The target is a DinB superfamily protein from Marininema.

Target sequence: MSQSFLIQHLLFTRDITIATLASTSEEIADVIPKTSTNNIRWHLGHILVTQDQLLFGKLQENSGIPEHYIALFGRDTSPSNWKETGGVPSLKELHTLLDSQKDRITNAFNDQLEKPLPKPFTVKSYTIETFGHMVAFATWHEGYHHGFINGLKRAVNEKNLWPAKA

Starting minibinder sequence: DFDLDDFDFDDDDFGDDDFSPVFFGNPTPQERRQFLFHQKVFFNGVIAPQNPGLSRAQLRALYRKFMREVFDLFR

Folding the sequences together gives this model.
């Protein structure tokens, strides 16, 4: 896999995220169907936070997101925690930060992908050892959440959950 | 260097029951292709290069194992 392909795949995947965000209303973003514990806003925020943590936090770079987003969208969080935490961003705010991550990632990782990680780790049958492996892993994680977002959009568009259809 | 098509396995081994937890129902063909594309890119970019001595049949078996792990994340 060429290094330029790994960055291109990340940027392509983020463009899908941004397109999905742009086609989502503020109202729909907060719907939690019976089949899920999370909503679309959570998945979009989780993508943003996880990319920052994997590509910048674990590489000892400064964070590019508001610190309180970790409590809203981080590992083991859900929309049920938002009343207690407060400060949930609009889709416009998430769009701005998701879009700005593209340039930040490109600038930080271009020509850097063969560098070894300070602390490699193993996941069952494979090892994340290089900056390029981390880019691939972060991109995979973003695509994984596209599955949930697409499923949530389908669930919300069912007649019982989508008033405009009825 | 590494072309995405260098390692293109048949995805017919995965059916609606595998994808249903991912999408809260049956995915469209585009959603299915897009999901599988991410898995193939990760496999070819990270997993396959760490196993350079494997035959094509052995790499297919490893890909199926990886895909089972991925689908299990949605349960």
């Amino acid at each position: 896999m060429s290094q330029s392909f790994l960055i291109q795949h990340l940027l392509f995947t983020r463009d899908i995220t941004i397109a999905t965000l742009a086609s989502t209303s503020e109202e729909i973003a907060d719907v939690i169907p019976k089949t899920s514990t999370n909503n679309i806003r959570w998945h979009l925020g989780h993508i943003l936070v996880t990319q920052d943590q994997l590509l910048f936090g674990k590489l000892q770079e400064n964070s590019g997101i508001p610190e309180h987003y970790i409590a809203l969208f981080g590992r083991d969080t859900s929309p049920s925690n938002w009343k207690e935490t407060g400060g949930v961003p609009s889709l416009k705010e998430l769009h701005t930060l998701l879009d700005s991550q593209k340039d930040r990632i490109t600038n930080a990782f271009n020509d850097q992908l063969e560098k070894p990680l300070p602390k490699p780790f193993t996941v069952k049958s494979y090892t994340i050892e290089t900056f390029g492996h981390m880019v691939a892993f972060a991109t995979w994680h973003e695509g994984y959440h596209h599955g949930f977002i697409n499923g949530l959009k389908r669930a919300v568009n069912e007649k019982n959950l989508w008033p405009a259809k009825a | 260097d590494f072309d995405l098509d260098d390692f293109d396995f048949d995805d017919d081994d995965f059916g609606d029951d595998d994808f249903s937890p991912v999408f809260f129902g049956n995915p469209t063909p585009q959603e299915r292709r897009q999901f599988l594309f991410h898995q193939k890119v990760f496999f070819n970019g990270v997993i396959a290069p760490q196993n350079p001595g494997l035959s094509r049949a052995q790499l297919r078996a490893l890909y199926r194992k990886f895909m089972r792990e991925v689908f299990d994340l949605f349960r």

All structures and binding outcomes here are computed predictions, and none has been checked by experiment.

## Candidate 1

Phe2→Trp + Phe37→Gln alters a binder loop residue resting on target Met1 and a helix 2 residue that grazes target His9 and Phe12. The pair is predicted to impair binding severely. No reliable pose emerges, so contacts cannot tell us why, and the starting design remains the running best.

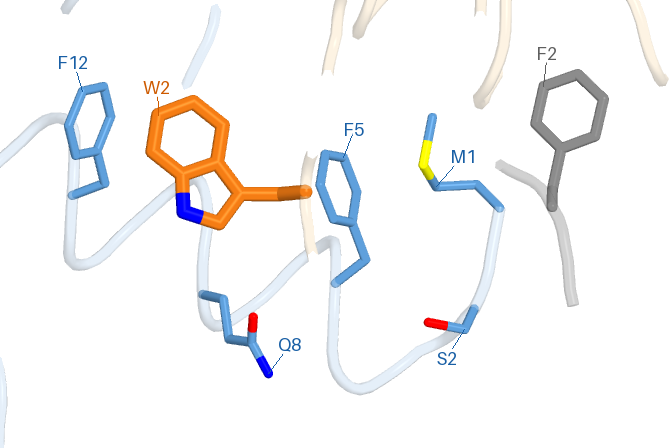
Phe2→Trp, overlaid on the earlier pose near target Met1, Phe5 and Phe12, with the old side chain gray, the new one orange and target residues blue. These views use one predicted model apiece and draw its polar contacts as dashes; the description keeps to bonds found in a majority of the models.

## Candidate 2

Binder Phe42 sits among target Tyr126, Ile128, Ala136, Phe137 and Trp140, while binder Gln50 hydrogen-bonds to the target's Thr127 backbone. Phe42→Trp + Gln50→His is expected to reduce affinity sharply and is dropped. The binder cannot be placed with confidence. An indole may be too large for that pocket, though losing the glutamine could also matter.

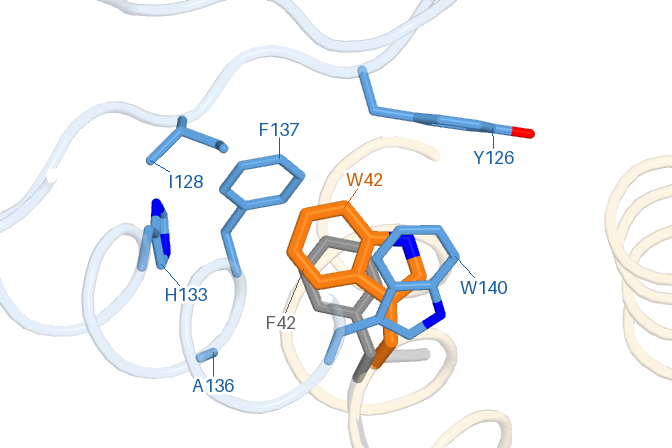
Phe42→Trp among target Tyr126, Ile128, Phe137 and Trp140.

## Candidate 3

Gln39→Trp + Glu69→Trp replaces the binder's hydrogen-bond partner for target Trp140 and a helix 3 residue lying against target Lys124. This is predicted to impair binding, so the running best stands. The pose is uncertain, and crowding by the large rings is only a guess.

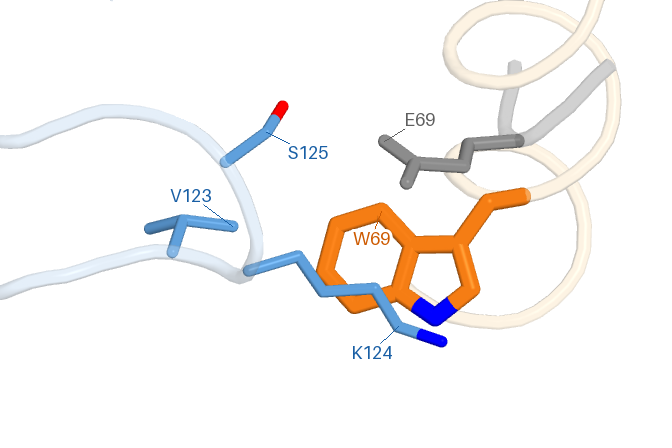
Glu69→Trp, overlaid on the earlier pose beside target Val123, Lys124 and Ser125.

## Candidate 4

In Phe24→Leu + Val70→Leu, the binder's original loop phenylalanine covers target Thr35, Ser36, Phe148, Gly151 and Leu152, and its valine meets target Trp140. Predicted affinity is essentially unchanged, and neither mutation is kept. Leu24 retains only target Gly151 and Leu152, while Leu70 adds target Tyr144, so gains may offset losses.

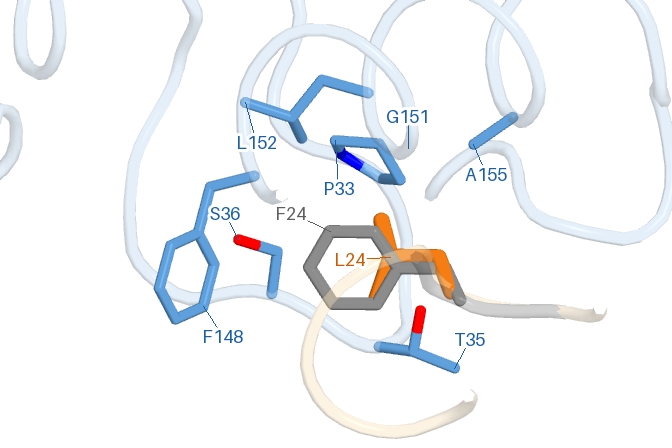
Phe24→Leu near target Thr35, Phe148, Gly151 and Leu152.

## Candidate 5

Phe2→Val + Glu31→Leu shrinks the binder residue on target Met1 and replaces a glutamate that lies against target Asn150 and pairs with Arg154. Affinity is expected to be greatly reduced, and the candidate is discarded. There is no trustworthy pose. Leucine cannot form the salt bridge, a plausible cost, but Phe2 changes too, as it does in candidate 1.

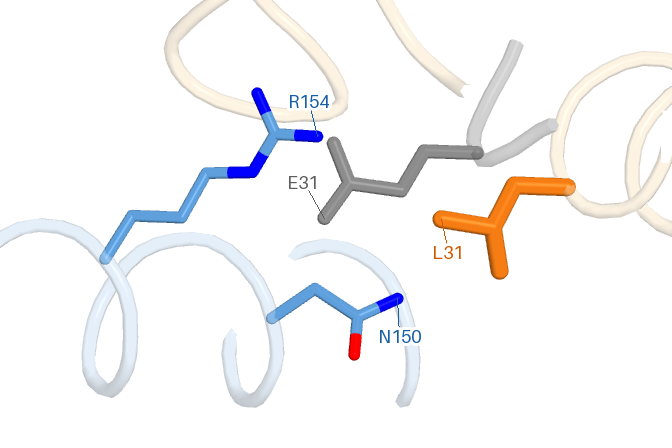
Glu31→Leu beside target Asn150 and Arg154.

## Candidate 6

On binder helix 2, Gln34 leans on target Ile16 and Asn44 just brushes target Met1. Gln34→His + Asn44→Leu is predicted to improve binding and becomes the running best. His34 hydrogen-bonds to target His146 and meets Trp162, while binder Glu31 and His38 gain hydrogen bonds to target Asn150 and Thr13. Leu44 stays peripheral, making the polar histidine ring the likelier contributor, although neither mutation is tested alone.

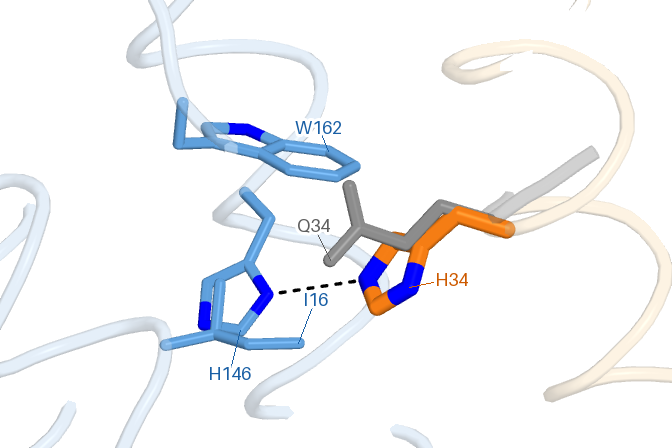
Gln34→His with target Ile16, His146 and Trp162.

## Candidate 7

Gln50→Tyr + Val70→Leu changes the binder residues touching the target's Thr127 backbone and Trp140. Binding is predicted to be badly impaired, and both are left behind. No dependable pose is found. Since Leu70 is tolerated in candidate 4, suspicion falls on replacing Gln50, whose slim amide suits an exposed strand backbone.

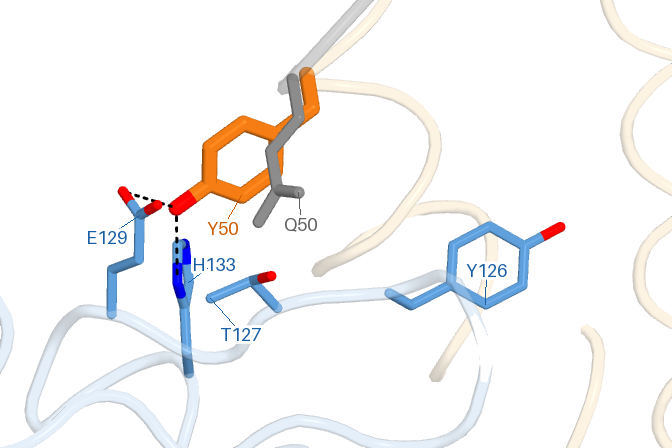
Gln50→Tyr near target Tyr126, Thr127 and His133.

## Candidate 8

Phe24→Asn + Phe74→Ala removes two binder rings, one on target Phe148, Gly151 and Leu152, the other on target Tyr144 and Phe148. The pair is expected to enhance affinity and is carried forward. Asn24 hydrogen-bonds to target Thr35, and the Ala74 backbone to target Tyr144. Binder Val22 now reaches target Phe148, and binder Phe35 and Val70 reach Tyr144, suggesting that less bulk lets neighbours settle closer.

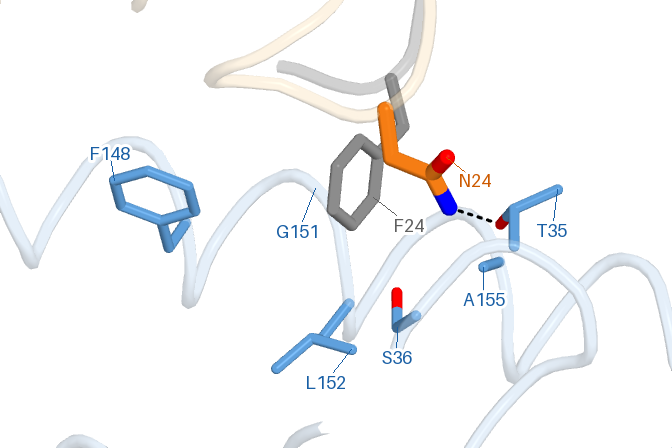
Phe24→Asn near target Thr35, Ser36, Phe148 and Gly151.

## Candidate 9

Binder Asn26, in a loop, skims target Arg154, and Met67, in helix 3, makes no lasting target contact. Asn26→Pro + Met67→Val is predicted to improve binding, giving a new running best. Neither new residue adds a contact. Binder Glu31 regains a hydrogen bond to target Asn150, but binder Asn24 loses its bond to Thr35. The contacts do not explain the gain; perhaps proline stiffens the loop.

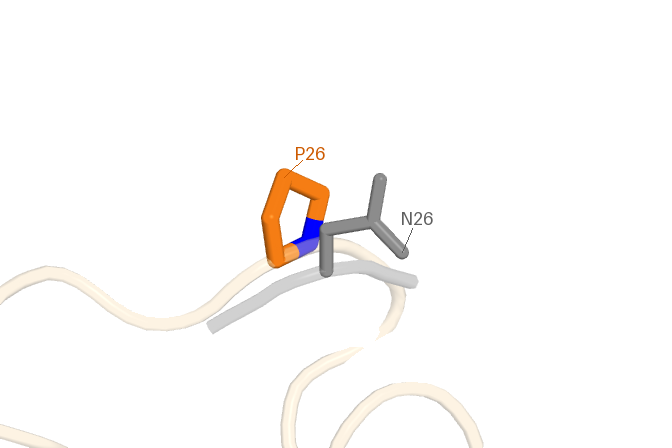
Asn26→Pro, with no target residue near enough to draw.

## Candidate 10

Glu31→Phe + Phe66→Val replaces the binder glutamate engaging target Asn150, Arg154 and Trp162, and the ring on target Tyr126. It is expected to reduce affinity and is not adopted. Phe31 lies against target His146, Asn150 and Trp162 without the salt bridge or hydrogen bond, and Val66 falls short of Tyr126. Either loss could be responsible.

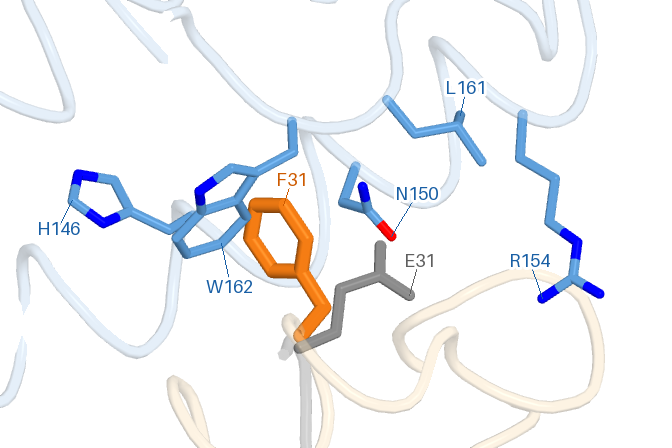
Glu31→Phe among target His146, Asn150, Arg154 and Trp162.

## Candidate 11

Binder Asn24 rests on target Gly151, and binder His38 fits against target His9, Thr13 and Gly143. With Asn24→Gln + His38→Lys, binding is predicted to be impaired, so the running best holds. Yet Gln24 gains hydrogen bonds to target Thr35 and Ser36, and Lys38 to target His9 and Thr13. Confining flexible side chains and partly burying a charge may cost more than those bonds return.

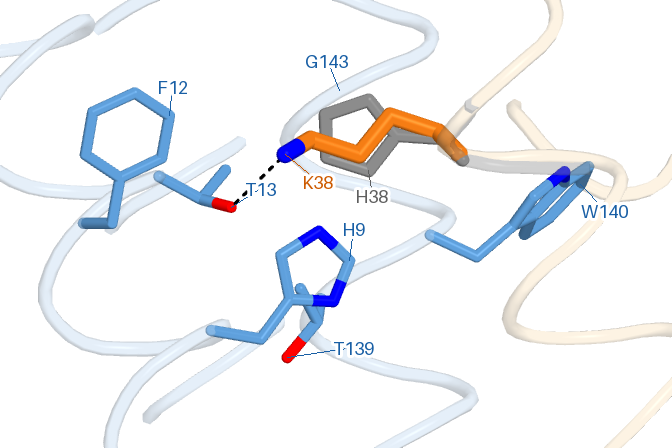
His38→Lys among target His9, Thr13, Trp140 and Gly143.

## Candidate 12

Phe23→Tyr + Gln39→Glu modifies the binder ring over target Gly147 and the amide bonded to target Trp140. Expected affinity stays level, and the pair is not retained. Tyr23 preserves a backbone hydrogen bond to target Arg154 and adds contact with Asn150, while Glu39 still bonds to Trp140. Both appear to do their predecessors' jobs.

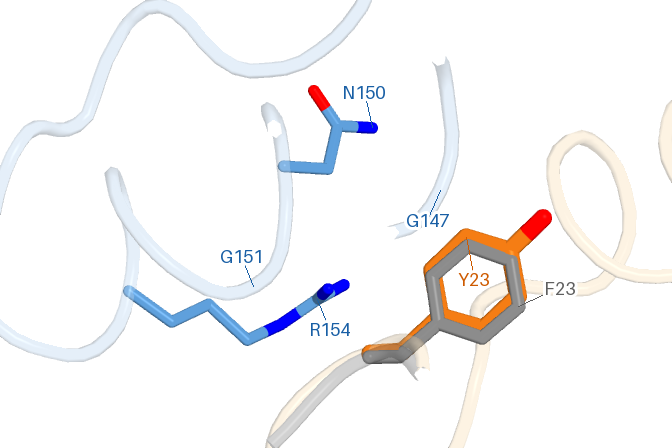
Phe23→Tyr beside target Gly147, Asn150, Gly151 and Arg154.

## Candidate 13

Leu4→Arg + Thr28→Ser involves two binder loop residues, the first grazing target Phe5, the second target Arg154 and Trp162. No real change in binding is predicted, and the running best stays. Arg4 has no stable partner and Ser28 only brushes Arg154, as fits positions at the rim.

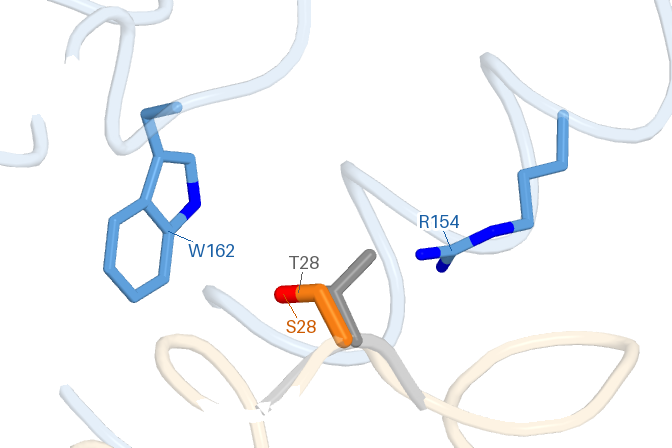
Thr28→Ser near target Arg154 and Trp162.

## Candidate 14

Binder Phe37 now lies on target His9, and binder Gln39 bonds to target Trp140. Phe37→Tyr + Gln39→Ser leaves predicted affinity much the same and is set aside. Tyr37 keeps the His9 contact, whereas the short Ser39 loses the hydrogen bond. That bond may be dispensable, or offset by binder His38 newly touching Trp140.

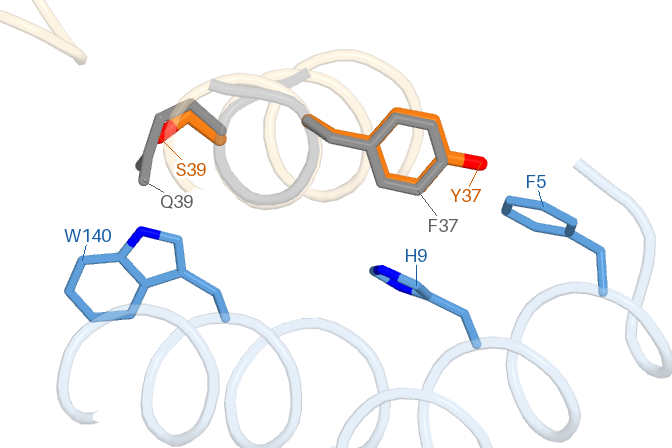
Phe37→Tyr + Gln39→Ser with target Phe5, His9 and Trp140.

## Candidate 15

Phe23→Ser + Leu73→Ile changes the binder residue contacting target Gly147 and Arg154, and the leucine on target Trp140. It is predicted to impair binding heavily and is rejected. Ser23 loses both the packing and the backbone hydrogen bond, and Ile73 shifts to target Lys124. Binder Val22, Phe42 and Ala74 also lose contacts. Serine probably cannot cover the flat glycine surface, though isoleucine may share the blame.

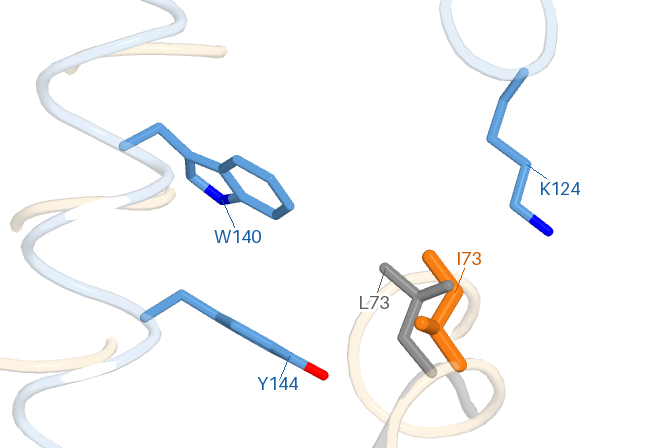
Leu73→Ile near target Lys124, Trp140 and Tyr144.

## Candidate 16

Thr28→Asp + His38→Thr alters the binder loop near target Arg154 and Trp162, and the histidine against target His9, Thr13 and Gly143. The pair is expected to reduce affinity and goes no further. Asp28 remains marginal, and Thr38 reaches only His9. Together with the lysine result, this suggests that the site prefers histidine's compact ring.

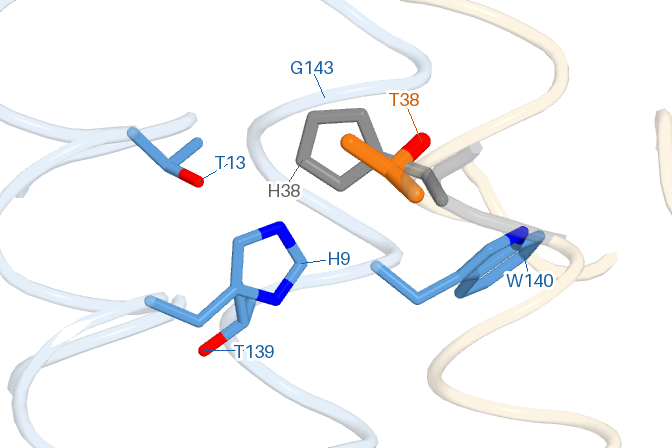
His38→Thr among target His9, Thr13, Trp140 and Gly143.

## Candidate 17

Phe42→Tyr + Val46→Trp enlarges the binder residues in the target's Tyr126 and Phe137 pocket and on target His133. This is predicted to impair binding, and neither is kept. Tyr42 hydrogen-bonds to His133 but loses target Ile128, while Trp46 spreads over target Leu6, Gly132, His133 and Ala136. A hydroxyl in a greasy pocket, or the added bulk nearby, may outweigh the new contacts.

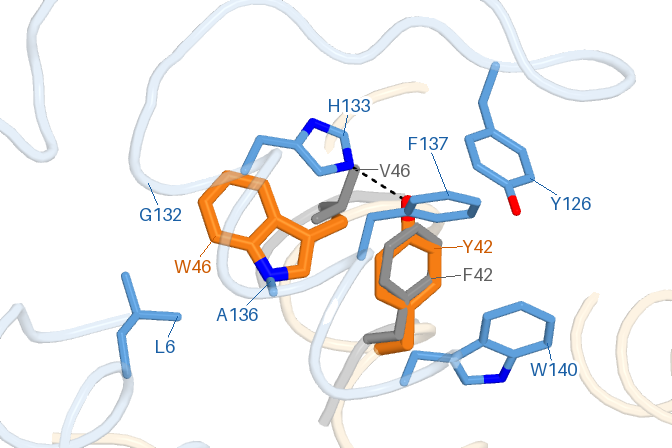
Phe42→Tyr + Val46→Trp with target Leu6, Tyr126, His133 and Trp140.

## What the predictions favor

The best design overall is candidate 9, carrying Phe24→Asn + Asn26→Pro + Gln34→His + Asn44→Leu + Met67→Val + Phe74→Ala. Together these are predicted to improve binding greatly over the start, with a confidently modelled interface.

Final sequence: DFDLDDFDFDDDDFGDDDFSPVFNGPPTPQERRHFLFHQKVFFLGVIAPQNPGLSRAQLRALYRKFVREVFDLAR

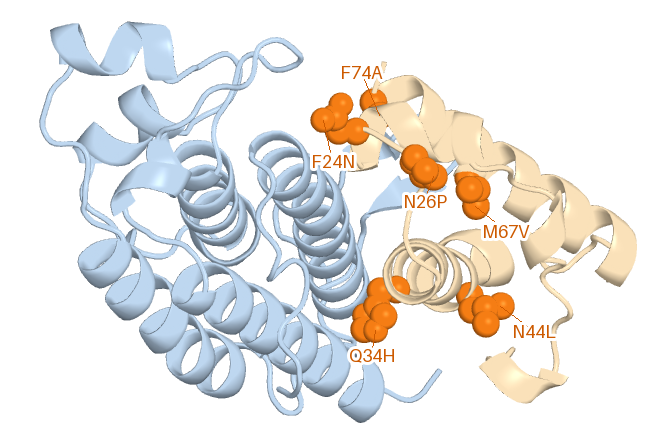
The final complex, with the target pale blue, the binder pale orange and side chains that differ from the start as orange spheres.

The predictions favor an interface built on binder helix 2, although paired mutations make each preference an inference. Position 42 suits a plain phenylalanine in the target pocket formed by Tyr126, Ile128, Ala136, Phe137 and Trp140. Around it, the binder's nonpolar Val41, Val46, Ile47, Phe66, Val70 and Leu73 extend the packing, and an aromatic ring at binder position 23 covers target Gly147.

The favored polar residues are binder Glu31 opposite target Arg154, His34 against target Trp162, His38 by target His9 and Thr13, and Gln50 on the target's Thr127 backbone. Smaller residues at binder positions 24 and 74 are favored together, as is Pro26 with Val67, while position 39 tolerates glutamate or serine.

The predictions argue against enlarging binder positions 42, 46 or 50, making 31 hydrophobic, or removing the rings at 23, 38 or 66. Extra hydrogen bonds alone are no sign of better predicted binding.